# Shaping a minibinder against a bacterial transcriptional regulator

Our target is a bacterial transcriptional regulator.

Target sequence: MKLKYVRESEVLKALAHPVRLQMVEIITSLREDECSVSTIQKKLGMPQSTVSQHLQILRNKGIIEGNKRKAAICYRVKDRYAKEILRMLTGS

Starting minibinder sequence: MSWEETFETLARAVEALAKRYGMDAEDAEVFLEALAEGFAESMELMREEEQQSSQSPSPDEEEQEEWNENDFRRAVRAALAIVRRIS

The predicted pose of the binder on its target:
């Protein structure tokens, strides 16, 4: 197989989970003053350990990044293909 | 959000990408195969956790086992049919 679409395929595989897809959608929708783990947890309605596990998976695959902003870590979508996929889902 | 709903959502995103970039059905099929592989892996890991961890079968998530591999394959075929309209 040629290496065409290898990264896009890796991103799709990582988003192929109900929790991880919703998590990435939430992260994309958050304003800079709302981007904390606790906000993500509240919106998902799941235990912190579950949220942290899936955040780590997305971070390890390079889909999201955490940056310190003021007193909290702000998560945002880093991968350009992940951003395109999410744009198609939201229509914006 | 159910596993089927998640798959359909991502399959629609693949369809939209294929239309936007003028991808043929063969290229779009690569994306759908990757998607199906990701879901199969995620569902397999979830089953392993249920078999290895303490048995607490009463959560609402257990009531949603109507989604199985045959339903998954049907959803994939439907998604592939959508992509073929692009070619």
């Amino acid at each position: 197989m040629k290496l065409k679409y290898v990264r896009e395929s890796e991103v799709l595989k990582a988003l192929a989970h109900p929790v991880r897809l919703q998590m990435v959608e939430i992260i994309t929708s958050l304003r800079e003053d709302e981007c904390s783990v606790s906000t993500i947890q509240k919106k998902l309605g799941m235990p912190q350990s579950t949220v942290s596990q899936h955040l780590q998976i997305l971070r390890n695959k390079g889909i999201i990044e955490g940056n310190k902003r003021k007193a909290a870590i702000c998560y945002r979508v880093k991968d350009r293909y992940a951003k395109e996929i999410l744009r198609m889902l939201t229509g914006s | 959000m159910s596993w089927e709903e998640t798959f359909e959502t991502l399959a629609r995103a693949v369809e939209a990408l294929a239309k936007r970039y003028g991808m043929d059905a063969e290229d779009a099929e690569v994306f759908l195969e990757a998607l199906a592989e990701g879901f199969a892996e995620s569902m397999e890991l979830m089953r392993e956790e249920e078999q290895q961890s303490s048995q607490s079968p009463s959560p609402d998530e257990e009531e949603q086992e109507e989604w199985n591999e045959n339903d998954f394959r049907r959803a994939v075929r439907a998604a592939l049919a959508i992509v073929r309209r692009i070619s």

Everything I say about structures and binding comes from computer prediction, with no laboratory measurement behind it.

## The hydrophobic face of the first two helices

We begin with three replacements in the binder, L10I, A13V and F39Y, and predicted affinity falls sharply. In the starting design, binder L10 rests against target L15 and L21, binder A13 against target L89, and binder F39 against target A16. The mutant cannot be placed reliably on the target, so we have no new contacts to inspect. Perhaps this snug surface cannot accommodate the added branching near the backbone, or the extra hydroxyl. The start remains our working design.

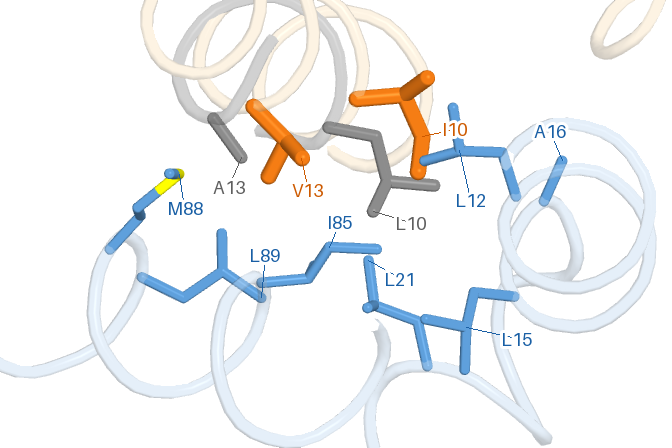
Binder A13V and L10I are shown near target L12, L15, L21, I85, M88 and L89, with old side chains gray, new ones orange and target residues blue. Here and below, any dashes link polar atoms that lie close in one sampled model; the discussion ignores those that don't recur across predictions.

Now take L17I, M46D and D60E. Predicted affinity rises. On the binder's first helix, I17 keeps the leucine's contact with target M88 and also reaches target I85. On the second helix, D46 forms a hydrogen bond to target H17, where the methionine had no lasting partner. Binder position 60 makes no steady contact either way. Broader hydrophobic packing and the new hydrogen bond are both plausible causes, and all three replacements enter the working design.

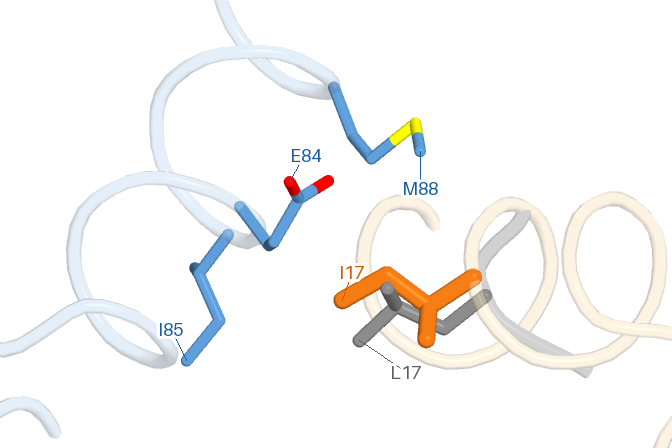
Binder L17I is shown beside target E84, I85 and M88.

With R20V and F31A, predicted affinity falls. Valine at binder position 20 still meets target M88 and removes a positive charge close to target R87, which sounds helpful. But binder F31 lay across target Y5, E8 and L12, and alanine only grazes that leucine. I suspect the lost hydrophobic bulk outweighs any relief from repulsion. We keep neither replacement.

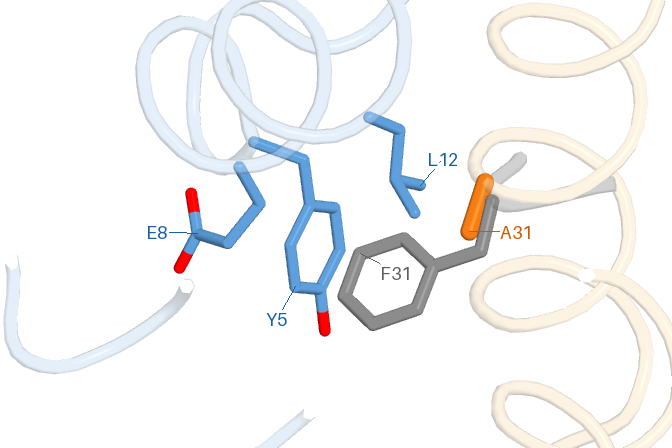
Binder F31A is shown with target Y5, E8 and L12.

The mutant carrying E5R, E44Q and R47M leaves predicted affinity about level. None of these binder positions holds a steady contact with the target before or after, so rearranging their charges seems to matter little. The working design stays as it is.

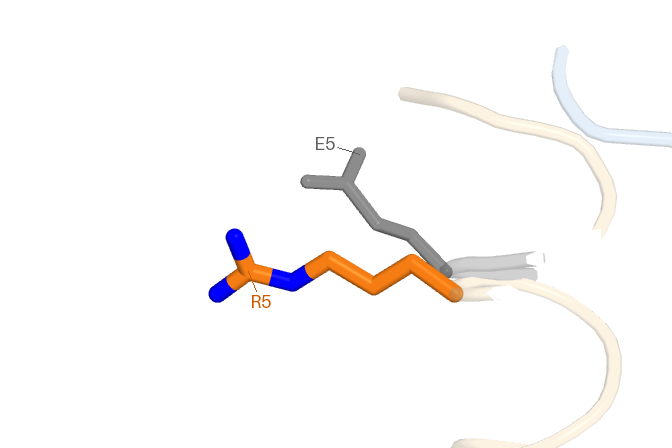
Binder E5R is shown, with no target residue near enough to draw.

## Along the second helix and at the edges

Next come E29Q, F31L and S42N, and predicted affinity rises. Binder L31 gives up the contact with target E8 but still covers target Y5 and L12, so an aromatic ring appears unnecessary here. Binder S42 made hydrogen bonds to the target's A16 backbone and to its R20. The longer asparagine keeps these and adds the backbone of target K13, while losing contact with target H17. Binder position 29 has no steady partner in either form. We cannot divide the credit, and we carry all three forward.

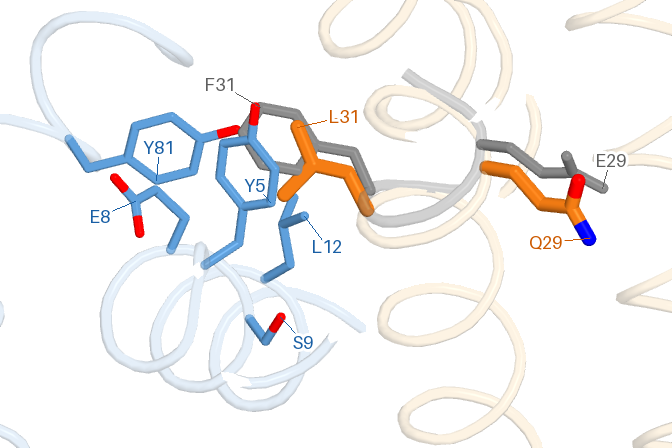
Binder F31L and E29Q are shown with target Y5, E8, S9, L12 and Y81.

When we introduce S2F, E26F and D27L, predicted affinity falls. Binder D27 had a salt bridge to target K4 and a hydrogen bond to target Y5. Leucine still leans on the tyrosine but can make neither polar interaction. The phenylalanines offer little in return: binder F2 just brushes target P18 and Q22, and binder F26 loses the glutamate's contact with target M1. Losing the aspartate is my likeliest explanation, and we set this mutant aside.

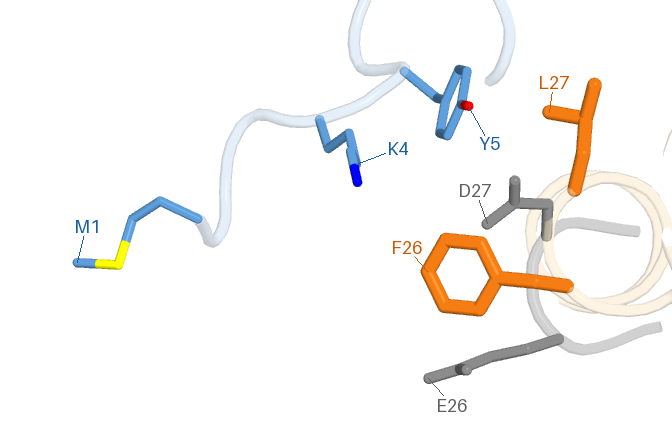
Binder D27L and E26F are shown near target M1, K4 and Y5.

Consider S2P, T9L and N42S, which together leave predicted affinity essentially unchanged. Binder position 2 still skims target P18. Binder L9 loses target L21 and only grazes target L89, and the restored serine trades the hydrogen bond to the target's K13 backbone for contact with its H17. Elsewhere, binder V30 and L31 pick up target K2 and E8, respectively. Gains may offset losses, and the result cautions us against giving asparagine sole credit for the earlier rise. None of these is adopted.

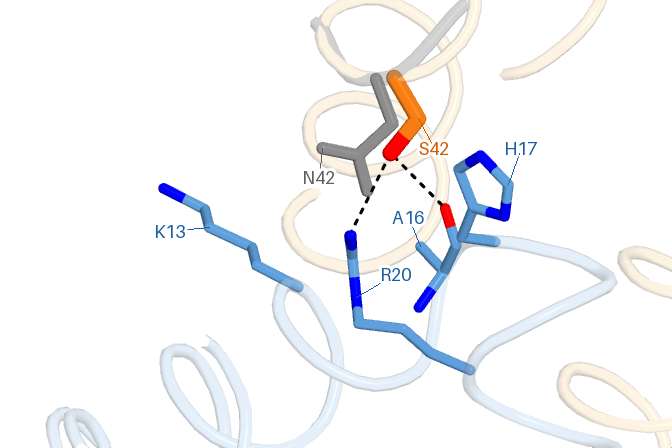
Binder N42S is shown with target K13, A16, H17 and R20.

For M23L with E49Y, predicted affinity holds steady. In the binder's loop, position 23 loosens its contact with target Y5, while farther along, binder Y49 settles against target Q53, which the glutamate hardly reached. These shifts may cancel, or both may be unimportant. We leave the working design alone.

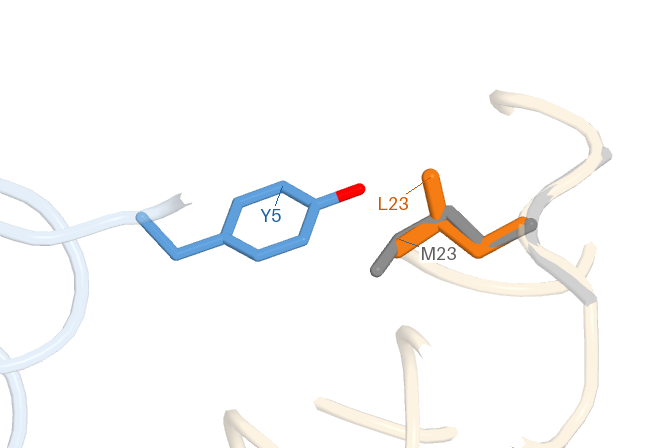
Binder M23L is shown next to target Y5.

## The charged residues beside the core

Our next pair is Y21K and A36V. Predicted affinity rises. Binder Y21 lay against target E84 and donated a hydrogen bond; lysine meets that acidic side chain with a salt bridge. Binder position 36 has no steady target contact before or after. Around them, binder A13 gains target I85 and M88, binder L31 gains target E8, and binder R20 no longer sits close to the similarly charged target R87. Better charge matching is an attractive explanation, although the valine could contribute indirectly. Both join the working design.

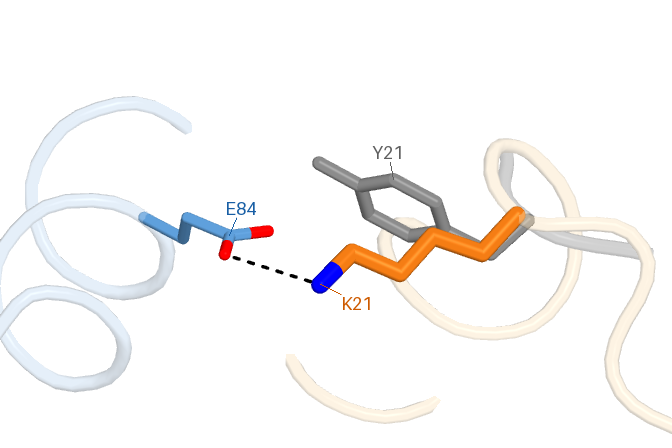
Binder Y21K is shown facing target E84.

Combine R20D, L35A and E37Q, and predicted affinity falls. Binder Q37 still lies along target K13, but a neutral amide cannot preserve the glutamate's salt bridge. Binder A35 scarcely reaches target L12, which the leucine covered, and binder D20 has only a faint contact with target M88 where arginine rested against it. The binder's first helix also exchanges some partners. Lost charge pairing and thinner packing could each be responsible, and we discard the set.

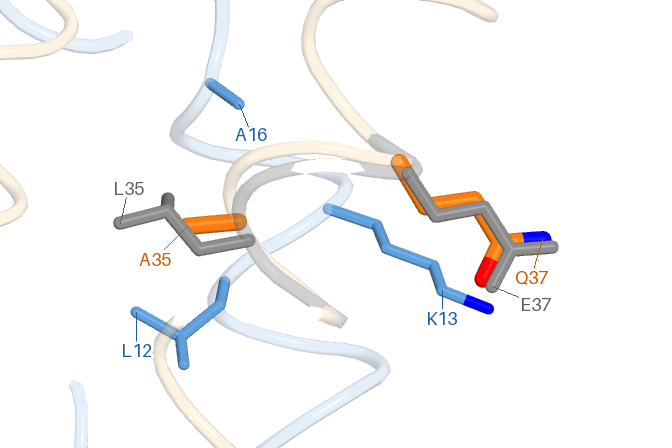
Binder L35A and E37Q are shown with target L12, K13 and A16.

## Around the target's L12 and P18

Here is a single replacement, W3S, and predicted affinity barely moves. Binder W3 lay against target H17 and P18, whereas serine only brushes the proline. Binder M1, T9 and L10 also lose contact with target Q22, L21 and A16, respectively. Apparently a large side chain can cover the edge of an interface while adding little to predicted binding. The working design retains its tryptophan.

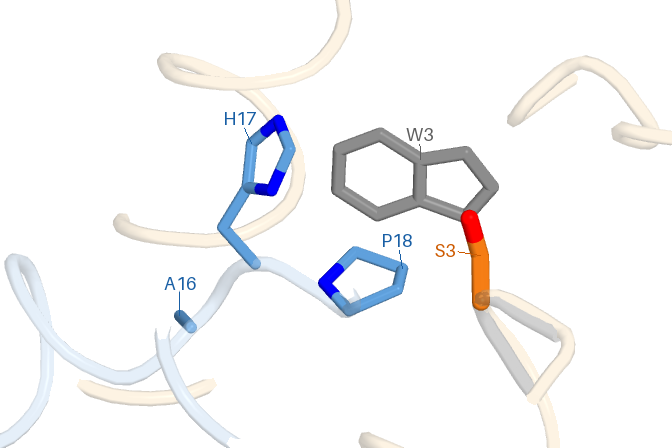
Binder W3S is shown beside target A16, H17 and P18.

With T9S, A34I and L35F together, we see a steep fall in predicted affinity. Beforehand, binder T9 touched target L21 and L89, binder A34 met target S9, and binder L35 met target L12. Afterward, there is no trustworthy bound arrangement to examine. Enlarging the neighbors at 34 and 35 may crowd the target's helix, but that is an inference, and the smaller side chain at 9 could also contribute. We keep none of them.

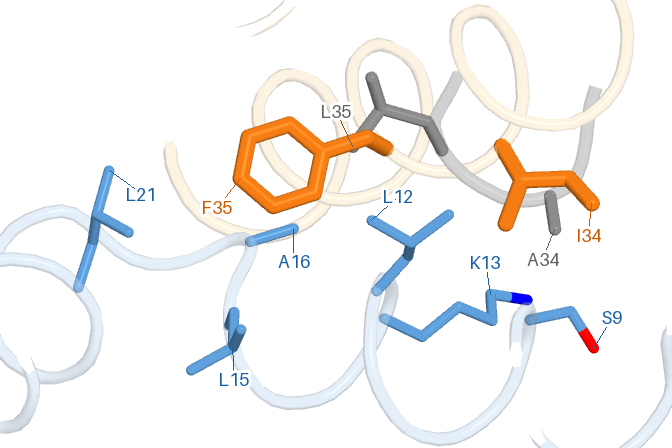
Binder L35F and A34I are shown with target S9, L12, K13, L15, A16 and L21.

Turn to W3R and V14Y: predicted affinity falls a long way. Binder R3 only skims target P18, much as the tolerated serine did, which points my suspicion toward position 14. There, valine nestled against target L12, while tyrosine loses that contact and just reaches target Y81. Binder L35 and V30 also come away from target L12 and Y5, respectively. A bulky ring may be disturbing the fit of both helices, though the arginine's charge is not ruled out. This mutant is dropped.

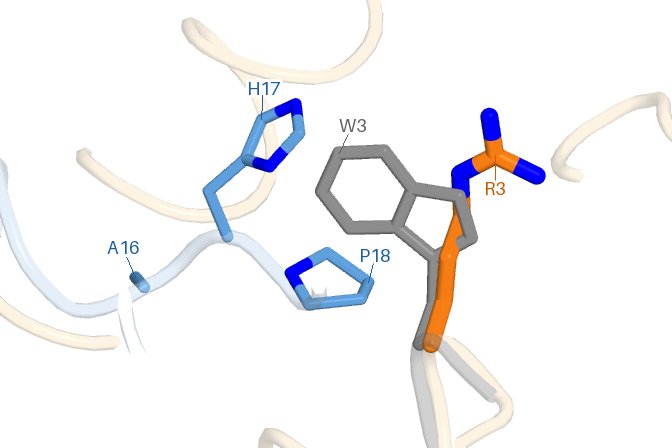
Binder W3R is shown near target A16, H17 and P18.

The adjacent replacements E37G and G38A bring a large fall in predicted affinity. Glycine at binder position 37 loses both the salt bridge and the packing against target K13, and glycine generally makes helices less stable. Binder A38 now presses against that lysine, yet binder A13 and I17 lose target M88, and binder V30 loses target Y5. Even an added methyl group may push closely spaced helices apart. The working design keeps E37 and G38.

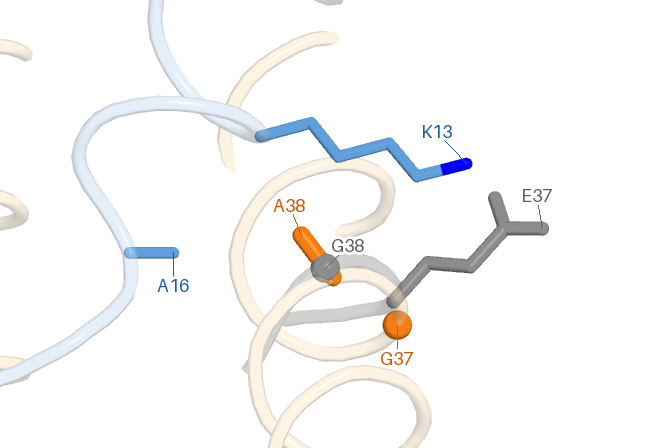
Binder G38A and E37G are shown with target K13 and A16.

## The fourth helix and the rim near target L21

We now try F72W alone, and predicted affinity rises. This position, on the binder's fourth helix, makes no steady target contact with either ring, so the contacts do not explain the result. Tryptophan might support the binder's own fold, but that is speculation. We carry it forward.

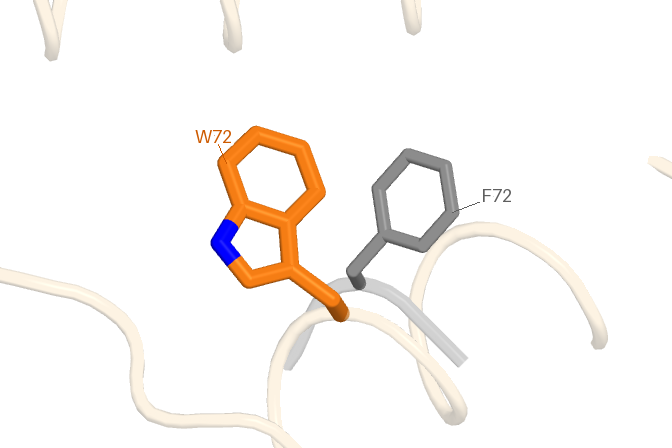
Binder F72W is shown, with no target residue within drawing distance.

Pair T9L with I86S, and predicted affinity falls. Binder L9 keeps target L89 but loses target L21, while binder position 86 has no steady target contact in either form. Binder L10 also loses target A16, and binder E49 loses a hydrogen bond to target Q53. Recall that T9L appeared in a mutant with little net effect. I therefore suspect that serine at 86 unsettles the fold, although the backgrounds differ. Neither replacement is kept.

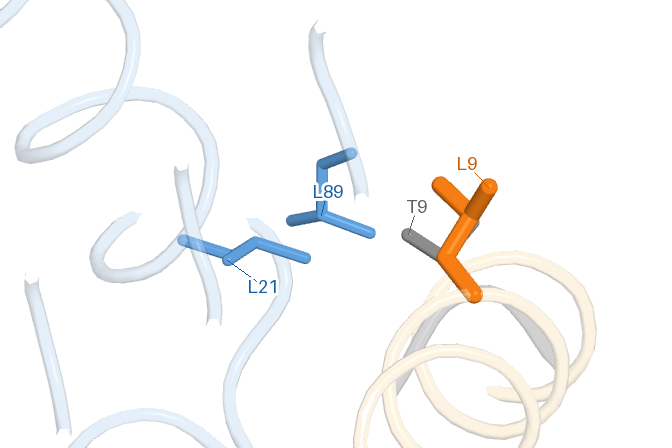
Binder T9L is shown beside target L21 and L89.

## The interface as a whole

The best design carries L17I, Y21K, E29Q, F31L, A36V, S42N, M46D, D60E and F72W. Its predicted affinity is far above that of the start, and its interface is modelled with confidence.

Final sequence: MSWEETFETLARAVEAIAKRKGMDAEDAQVLLEALVEGFAENMELDREEEQQSSQSPSPEEEEQEEWNENDWRRAVRAALAIVRRIS

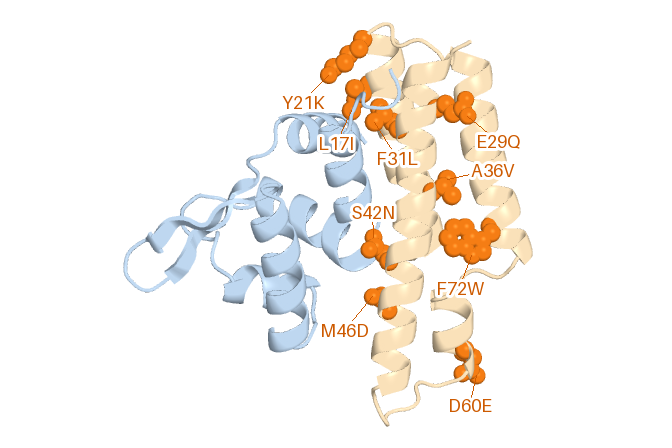
The whole final complex is shown with the target pale blue, the binder pale orange and side chains that differ from the start as orange spheres.

So what does this target want? The predictions favor a closely fitted hydrophobic center. Binder L10, A13, V14 and I17 cover target L12, L15, L21, I85 and M88, and a substantial nonpolar side chain at binder position 31 spans target Y5 and L12. Leucine is enough there.

Around that center, they favor complementary polar groups: a positive side chain at binder position 21 for target E84, and acidic ones at binder positions 27 and 37 for target K4 and K13. Asparagine or serine at binder position 42 supplies hydrogen bonds to the target's backbone and its R20, and binder D46 pairs with target H17. Away from the interface, they prefer tryptophan to phenylalanine at binder position 72, while the tryptophan at position 3 appears dispensable.

Most of the warnings come from combined replacements, so treat them as provisional. The predictions disfavor designs that strip the acids from binder positions 27 or 37, shrink 31 or 35 to alanine, or add bulk at closely fitted positions such as 13, 14, 34, 35 and 38.